# Mutational analysis of a nanobody against an Enterococcus VRR-NUC protein

The target was a VRR-NUC domain-containing protein from Enterococcus.

Target sequence: MILEKDVESYFKKQIEKKGAWCPKWESPGTRGVPDRLVFLPEGRITVVEMKRPKGGVVSKSQKKIAEKLRDLGHSVWHCYSKEEADWLINTFEEMGWLQ

Starting nanobody, numbered sequentially along the chain: DVQLQASGGGSVQAGGSLRLSCVASQNPFERFLLGWYRQVPGSQRERVALILGAHTSYAGSVEGRFTISRDNAKNSIYLQMNNLKPEDSAVYYCRASHGSEYWGQGTQVTVSS

This is the structural model for those sequences.
Amino acid sequence: MILEKDVESYFKKQIEKKGAWCPKWESPGTRGVPDRLVFLPEGRITVVEMKRPKGGVVSKSQKKIAEKLRDLGHSVWHCYSKEEADWLINTFEEMGWLQ
Amino acid sequence: DVQLQASGGGSVQAGGSLRLSCVASQNPFERFLLGWYRQVPGSQRERVALILGAHTSYAGSVEGRFTISRDNAKNSIYLQMNNLKPEDSAVYYCRASHGSEYWGQGTQVTVSS
């Protein structure tokens, strides 16, 4: 059984090996922020919401925050598995966002 | 499964323009890495342009001349190719990726001197 924290720990470890910094995003007073900020080389920032592989659901507050971020031109990624973490990291590499 | 159909290729003289289209069988596009690649016989496919959410990336050889875009309502991505050069001649393939990857069948672009 793979938990959300297992996917989160894997994503953080793997992307930080590639030159990113992936701290937890905590925002007291604001519900539904994504779990992780991702600071990428050359001043790029994105956000990733971790979900458990089975039964993971995007809440109403998470949807509202994601919409706000997207309206400002930011991408919000969801990551349900280690396989999706690998895909996401490879995708950032293909975009030229990682070392 | 996503099925992709590429079109818009053709023959043009150097300095000309073409617009490639790629229609996808389903949405959503926002979470996909979408792009155009090209291939000359005997070579590996090379990246031309990518779009991911609101972000784009271009190969250096086409930057400033080519523009990738998408229209989510039409399930389509486009490649506007301006100031074409003979070295741009290739089969152009569209790609969509989210976990799995899907490729169009390709459309030929031929640029004459």
């Amino acid at each position: 059984m793979i938990l959300e924290k297992d996917v989160e720990s894997y994503f953080k470890k793997q992307i930080e090996k590639k030159g990113a910094w992936c701290p937890k995003w905590e925002s007291p007073g604001t519900r539904g922020v994504p779990d992780r900020l991702v600071f990428l080389p050359e001043g790029r920032i994105t956000v990733v919401e971790m979900k458990r592989p089975k039964g993971g659901v995007v809440s109403k507050s998470q949807k509202k925050i994601a919409e706000k971020l997207r309206d400002l031109g930011h991408s919000v990624w969801h990551c349900y598995s280690k396989e999706e973490a690998d895909w996401l990291i490879n995708t950032f590499e293909e975009m030229g966002w990682l070392q | 499964d996503v099925q992709l159909q590429a079109s818009g290729g053709g023959s043009v003289q150097a300095g000309g323009s073409l617009r490639l289209s790629c229609v996808a069988s389903q949405n959503p596009f926002e979470r996909f890495l979408l792009g155009w690649y090209r291939q000359v016989p005997g070579s590996q496919r090379e990246r031309v342009a990518l779009i991911l959410g609101a972000h784009t990336s271009y190969a250096g050889s086409v930057e400033g001349r080519f523009t990738i875009s998408r229209d989510n309502a039409k399930n389509s991505i486009y490649l506007q190719m301006n100031n074409l050069k003979p070295e741009d001649s290739a089969v152009y393939y569209c790609r969509a990726s989210h976990g799995s990857e899907y490729w169009g069948q390709g459309t030929q672009v031929t640029v004459s001197s």

All structures and binding effects described here were computed, not measured.

## Trial 1: R31→Y and L52→N

The binder's R31, in CDR1, grazed target W77, H78 and W87, while its L52, in CDR2, lay against target W77, T91, F92, M95 and W97. Together, R31→Y and L52→N were predicted to weaken binding greatly. No reliable pose emerged, although polar asparagine would plausibly suit that largely hydrophobic patch poorly.

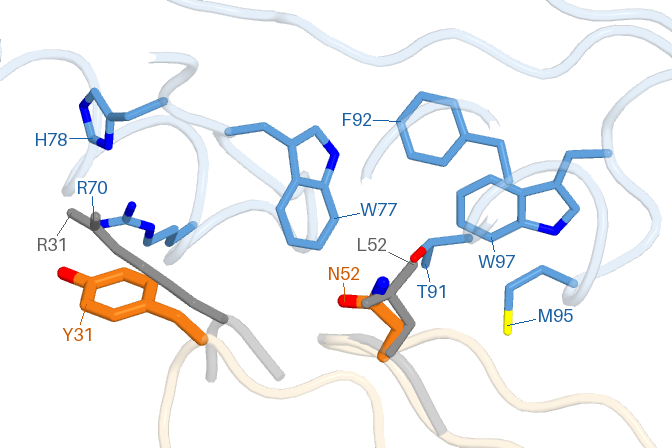
R31→Y and L52→N overlaid on the earlier pose near target W77, H78 and M95, with old side chains gray, new ones orange and target residues blue. Each close-up shows one of several predicted models, with close polar atoms joined by dashes; the discussion ignores those that don't recur across predictions.

## Trial 2: L50→F and S97→N

In CDR2, L50 rested on target E94 and M95; in CDR3, S97 hydrogen-bonded to target W87. Combining L50→F with S97→N was predicted to be strongly deleterious. The complex could not be modelled confidently, leaving each mutation's role unresolved.

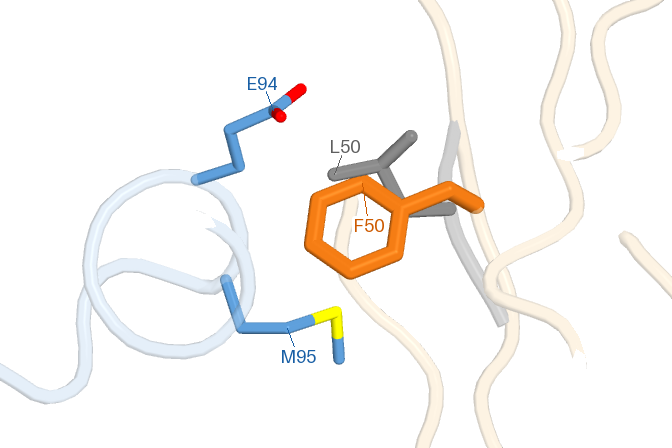
L50→F overlaid on the earlier pose beside target E94 and M95.

## Trial 3: R31→Y and S97→N

This trial paired R31→Y with S97→N, changing the arginine that skimmed target W77, H78 and W87 and the serine bonded to W87. The prediction was weaker binding. Y31 hydrogen-bonded to target R70 and leaned on W77, while N97 kept the bond to target W87, so the contacts did not explain the decline.

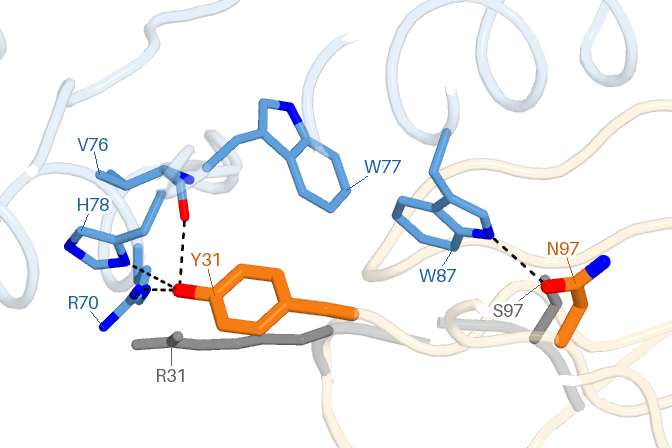
R31→Y and S97→N with target R70, W77 and W87.

## Trial 4: H98→Y

H98, in CDR3, sat against target W87. The mutation H98→Y was predicted to be deleterious. Tyrosine met the same tryptophan, leaving the cause unclear, though its larger ring apparently offered no advantage.

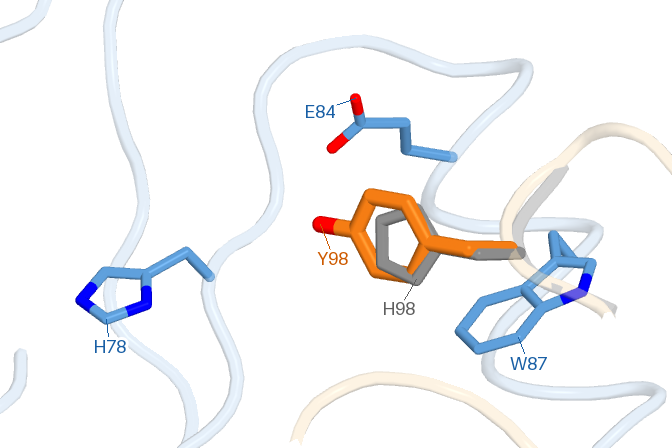
H98→Y with target H78, E84 and W87.

## Trial 5: R95→N and S97→N

Within CDR3, R95 formed a salt bridge with target E94, and S97 bonded to target W87. R95→N with S97→N was predicted to weaken binding severely. There was no dependable pose, but neutral asparagine cannot preserve a salt bridge, which may have contributed.

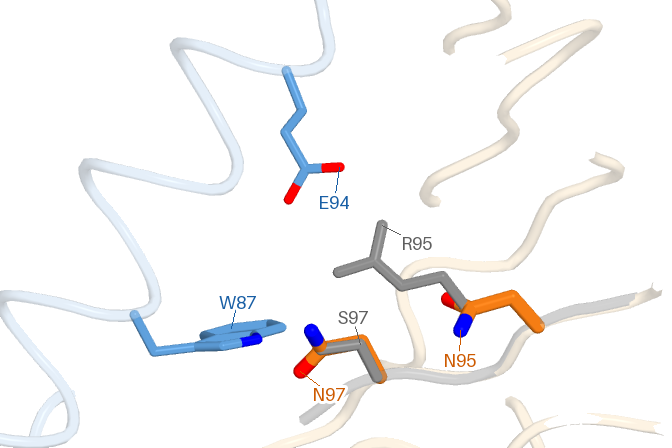
R95→N and S97→N overlaid on the earlier pose near target W87 and E94.

## Trial 6: L50→R

L50→R replaced the leucine touching target E94 and M95. This single mutation was predicted to be highly deleterious, and the starting design remained the incumbent. The binder could not be placed with confidence. Despite the nearby glutamate, the site probably needed a compact nonpolar side chain more than a complementary charge.

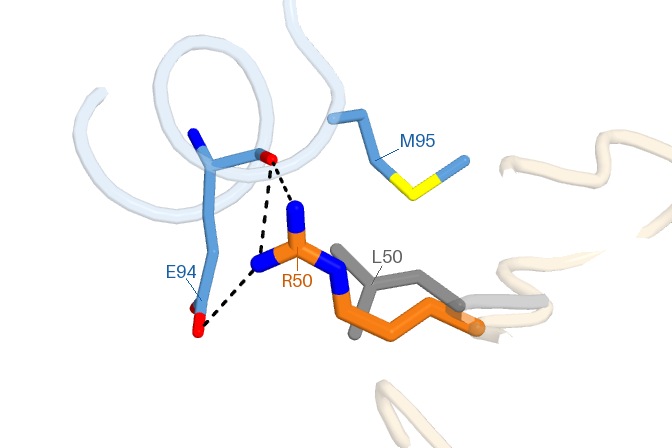
L50→R with target E94 and M95.

## Trial 7: G53→D

G53, in CDR2, made only glancing contact with target S75. G53→D was predicted to strengthen binding, and the variant became the incumbent. Aspartate hydrogen-bonded to target S75, suggesting that the gain came from supplying a polar partner where glycine had no side chain to offer.

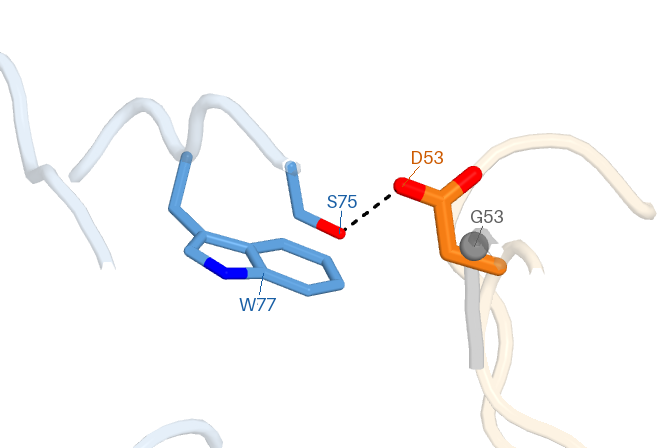
G53→D with target S75 and W77.

## Trial 8: L50→W and H55→S

L50 contacted target E94 and M95, and H55, also in CDR2, lay against target W97. Relative to the new incumbent, L50→W with H55→S was predicted to weaken binding sharply. The pose was uncertain; crowding by tryptophan and loss of the histidine ring were both possible causes.

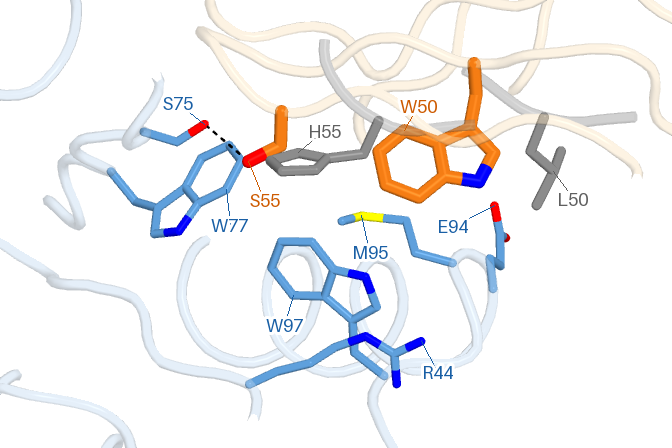
L50→W and H55→S with target E94, M95 and W97.

## Trial 9: R31→V and L33→Y

In the incumbent, R31 hydrogen-bonded to target H78 but sat near the like charge of target R70. Its CDR1 neighbour L33 rested on target T91, E94 and M95. R31→V with L33→Y was predicted to be strongly deleterious. No trustworthy pose resulted. Valine could not form a side-chain hydrogen bond, and tyrosine may have been too bulky.

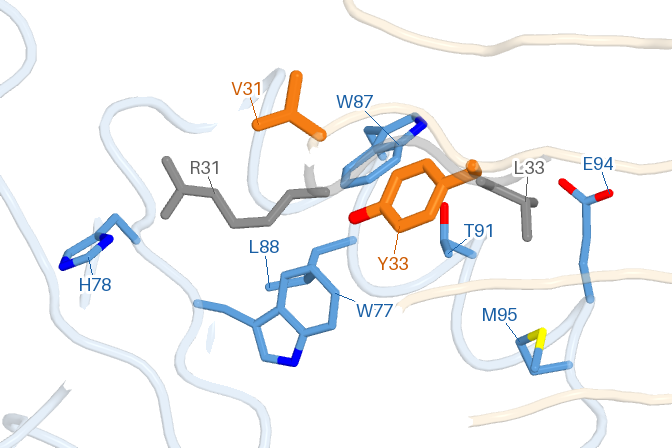
R31→V and L33→Y overlaid on the earlier pose near target H78, T91, E94 and M95.

## Trial 10: L33→P and L52→Y

L33→P and L52→Y altered two leucines whose contacts overlapped at target T91 and M95. Binding was predicted to weaken greatly, and the geometry remained unsettled. Proline might have distorted the binder's backbone, or tyrosine might have overfilled the hydrophobic patch.

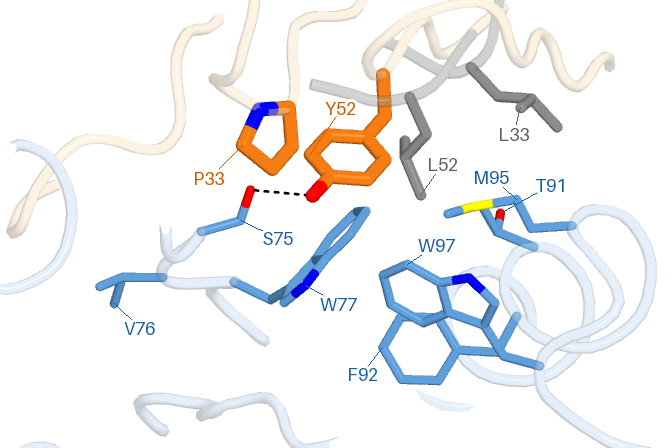
L33→P and L52→Y with target W77, T91, F92 and M95.

## Trial 11: L52→K and T56→Y

L52 occupied the patch formed by target W77, T91, F92, M95 and W97, whereas T56, in CDR2, only brushed target M95. The pair L52→K and T56→Y was predicted to be severely deleterious. Lysine reached only target W77 and W87, and tyrosine remained marginal. Binder S97 lost its bond to target W87, although binder R31 was no longer close to target R70. Placing a charge on a nonpolar surface may have shifted the interface.

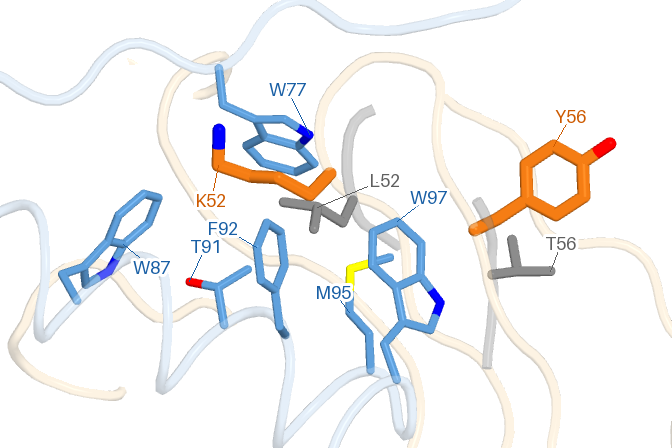
L52→K and T56→Y with target W77, W87 and M95.

## Trial 12: R31→I and H55→I

R31 bonded to target H78 near R70, and H55 adjoined target W97. Introducing R31→I and H55→I was predicted to weaken binding markedly. Without a credible pose, the cause stayed open, though isoleucine offers neither side-chain hydrogen bonding nor an aromatic face.

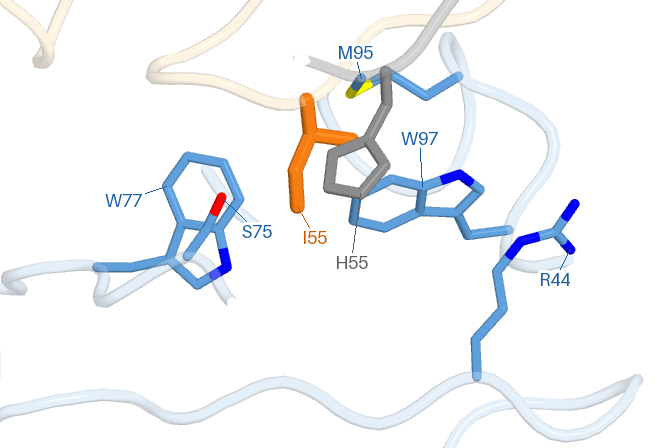
H55→I with target S75, W77 and W97.

## Trial 13: R31→E and G99→V

R31→E reversed the charge beside target R70 and H78, while G99→V changed a CDR3 glycine that scarcely reached target W87. The combination was predicted to be beneficial and became the incumbent.

E31 formed a salt bridge with target R70, lay against W77 and H78, and hydrogen-bonded to both the backbone and side chain of H78. V99 settled against target E83, E84 and W87. Relief of repulsion and added packing were both plausible explanations, and the trial did not separate them.

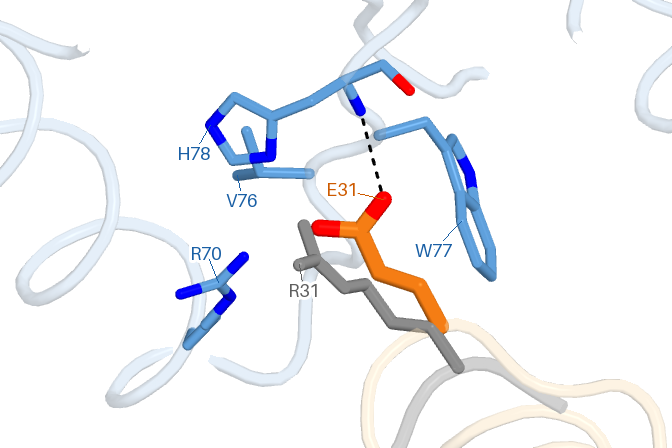
R31→E with target R70, W77 and H78.

## Trial 14: F32→W and A54→R

F32, in CDR1, lightly touched target W87, and A54, in CDR2, had no consistent partner. F32→W with A54→R was predicted to strengthen binding, and both were carried forward.

W32 remained peripheral, whereas R54 hydrogen-bonded to the backbone of target R70 and lay along R70 and G73. Elsewhere, D53 gained packing with target W77, H55 a hydrogen bond to target S75, and H98 contact with target E84, while E31 lost its salt bridge. The benefit may have reflected a broader adjustment of the interface and could not be assigned to either mutation.

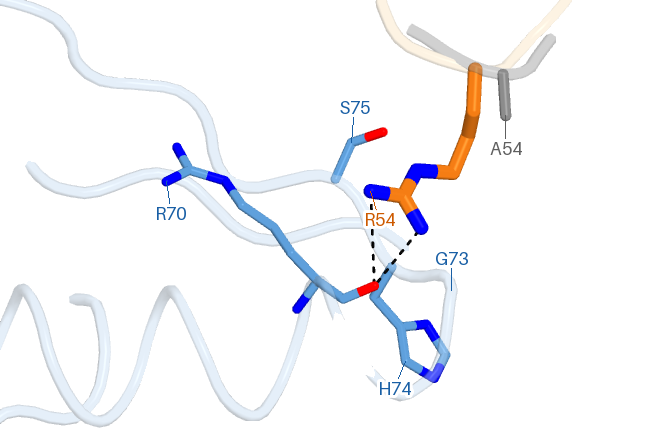
A54→R with target R70, G73, H74 and S75.

## Trial 15: L52→S

L52 still engaged target W77, T91, F92, M95 and W97. On its own, L52→S was predicted to weaken binding. Serine retained only target W77, with which binder D53 lost its packing, although V99 regained target E83. The small polar side chain probably left the hydrophobic patch underfilled.

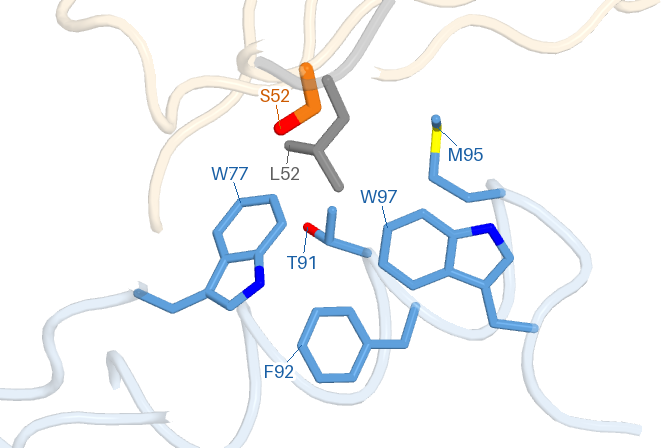
L52→S with target W77, T91, F92, M95 and W97.

## Trial 16: E31→Q

E31 rested against target W77 and H78 and hydrogen-bonded to the latter. E31→Q was predicted to be roughly neutral, so the incumbent stood. Glutamine kept the W77 contact and bonded to the backbone of target V76, while binder H98 lost target E84. In this background, a negative charge seemed dispensable, perhaps because the amide found another polar partner.

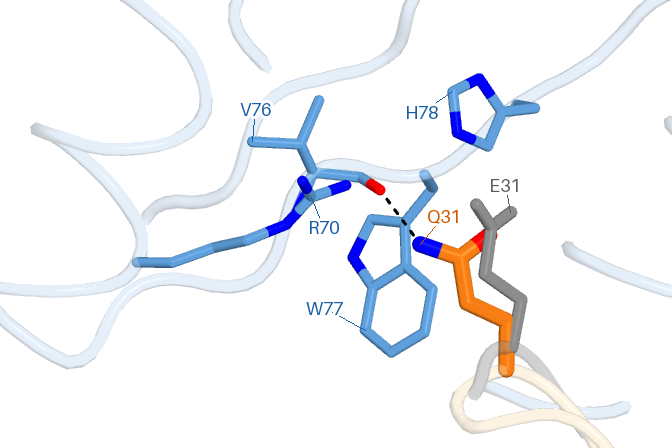
E31→Q with target V76, W77 and H78.

## Trial 17: R54→K

R54 lay along target R70 and G73 and bonded to the R70 backbone. Predicted binding was essentially unchanged by R54→K, which was not retained. Lysine merely grazed target G73, suggesting that arginine's particular contacts contributed little.

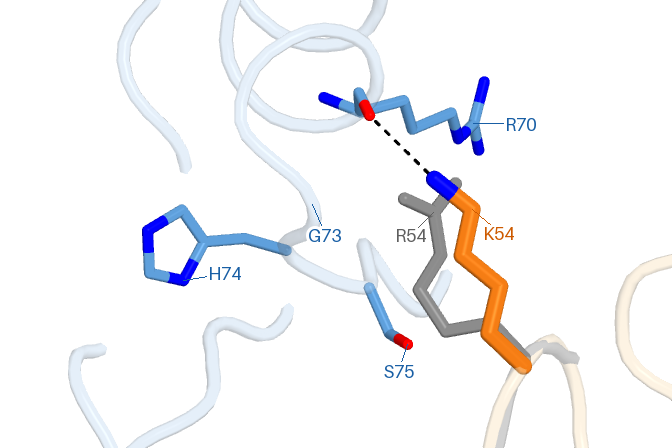
R54→K with target R70 and G73.

## Trial 18: L50→Y and D53→P

L50 touched target E94 and M95, while D53 hydrogen-bonded to target S75 and nestled against S75 and W77. L50→Y with D53→P was predicted to be highly deleterious. No convincing pose was obtained. Proline could not reproduce aspartate's hydrogen bond, and tyrosine, like the other larger replacements for L50, may not have fitted.

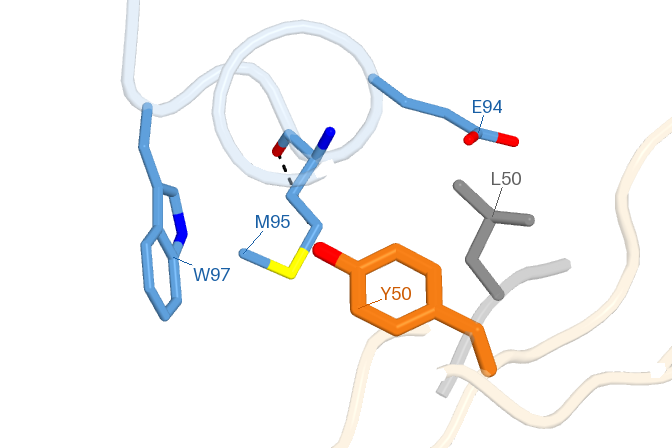
L50→Y with target E94, M95 and W97.

## The final design: R31→E, F32→W, G53→D, A54→R and G99→V

The incumbent from trial 14 was the best design overall. It had a confidently modelled interface and was predicted to bind far more strongly than the starting nanobody.

Final sequence: DVQLQASGGGSVQAGGSLRLSCVASQNPFEEWLLGWYRQVPGSQRERVALILDRHTSYAGSVEGRFTISRDNAKNSIYLQMNNLKPEDSAVYYCRASHVSEYWGQGTQVTVSS

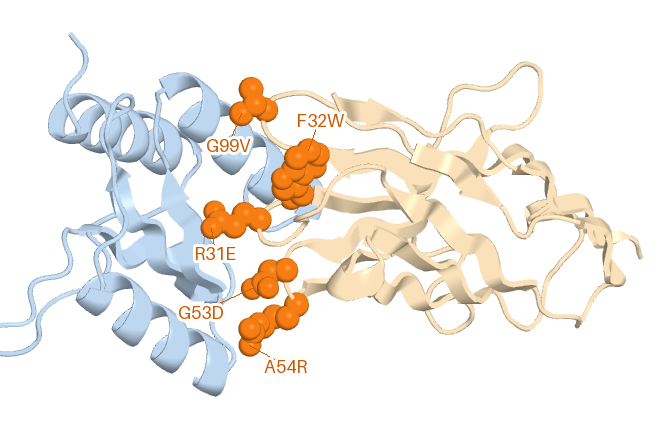
The final complex, with the target pale blue, the binder pale orange and side chains differing from the start as orange spheres.

The predictions favored a hydrophobic centre built from the binder's leucines: L52 against target W77, T91, F92, M95 and W97, L50 against target E94 and M95, and L33 against target T91 and E94. Single mutations supported keeping L50 and L52, whereas L33 was changed only in pairs. Beside this centre, binder R95 and framework Y37 supplied a salt bridge and a hydrogen bond to target E94, although Y37 was never varied.

Around the centre, the models favored aspartate at binder position 53 to bond with target S75, and glutamate or glutamine at 31 to meet the target strand from V76 to H78. The best design also kept H55 against target W97 and gathered S97, H98 and V99 around target W87. Arginine and lysine served about equally at binder position 54.

The predictions argued against larger or charged residues at binder position 50, polar replacements for L52, and tyrosine at 98. Pairs of mutations that removed L33, H55, R95 or S97 also fared poorly. The favored approach was to preserve the leucine centre and add hydrogen bonds and packing at its lightly engaged edges.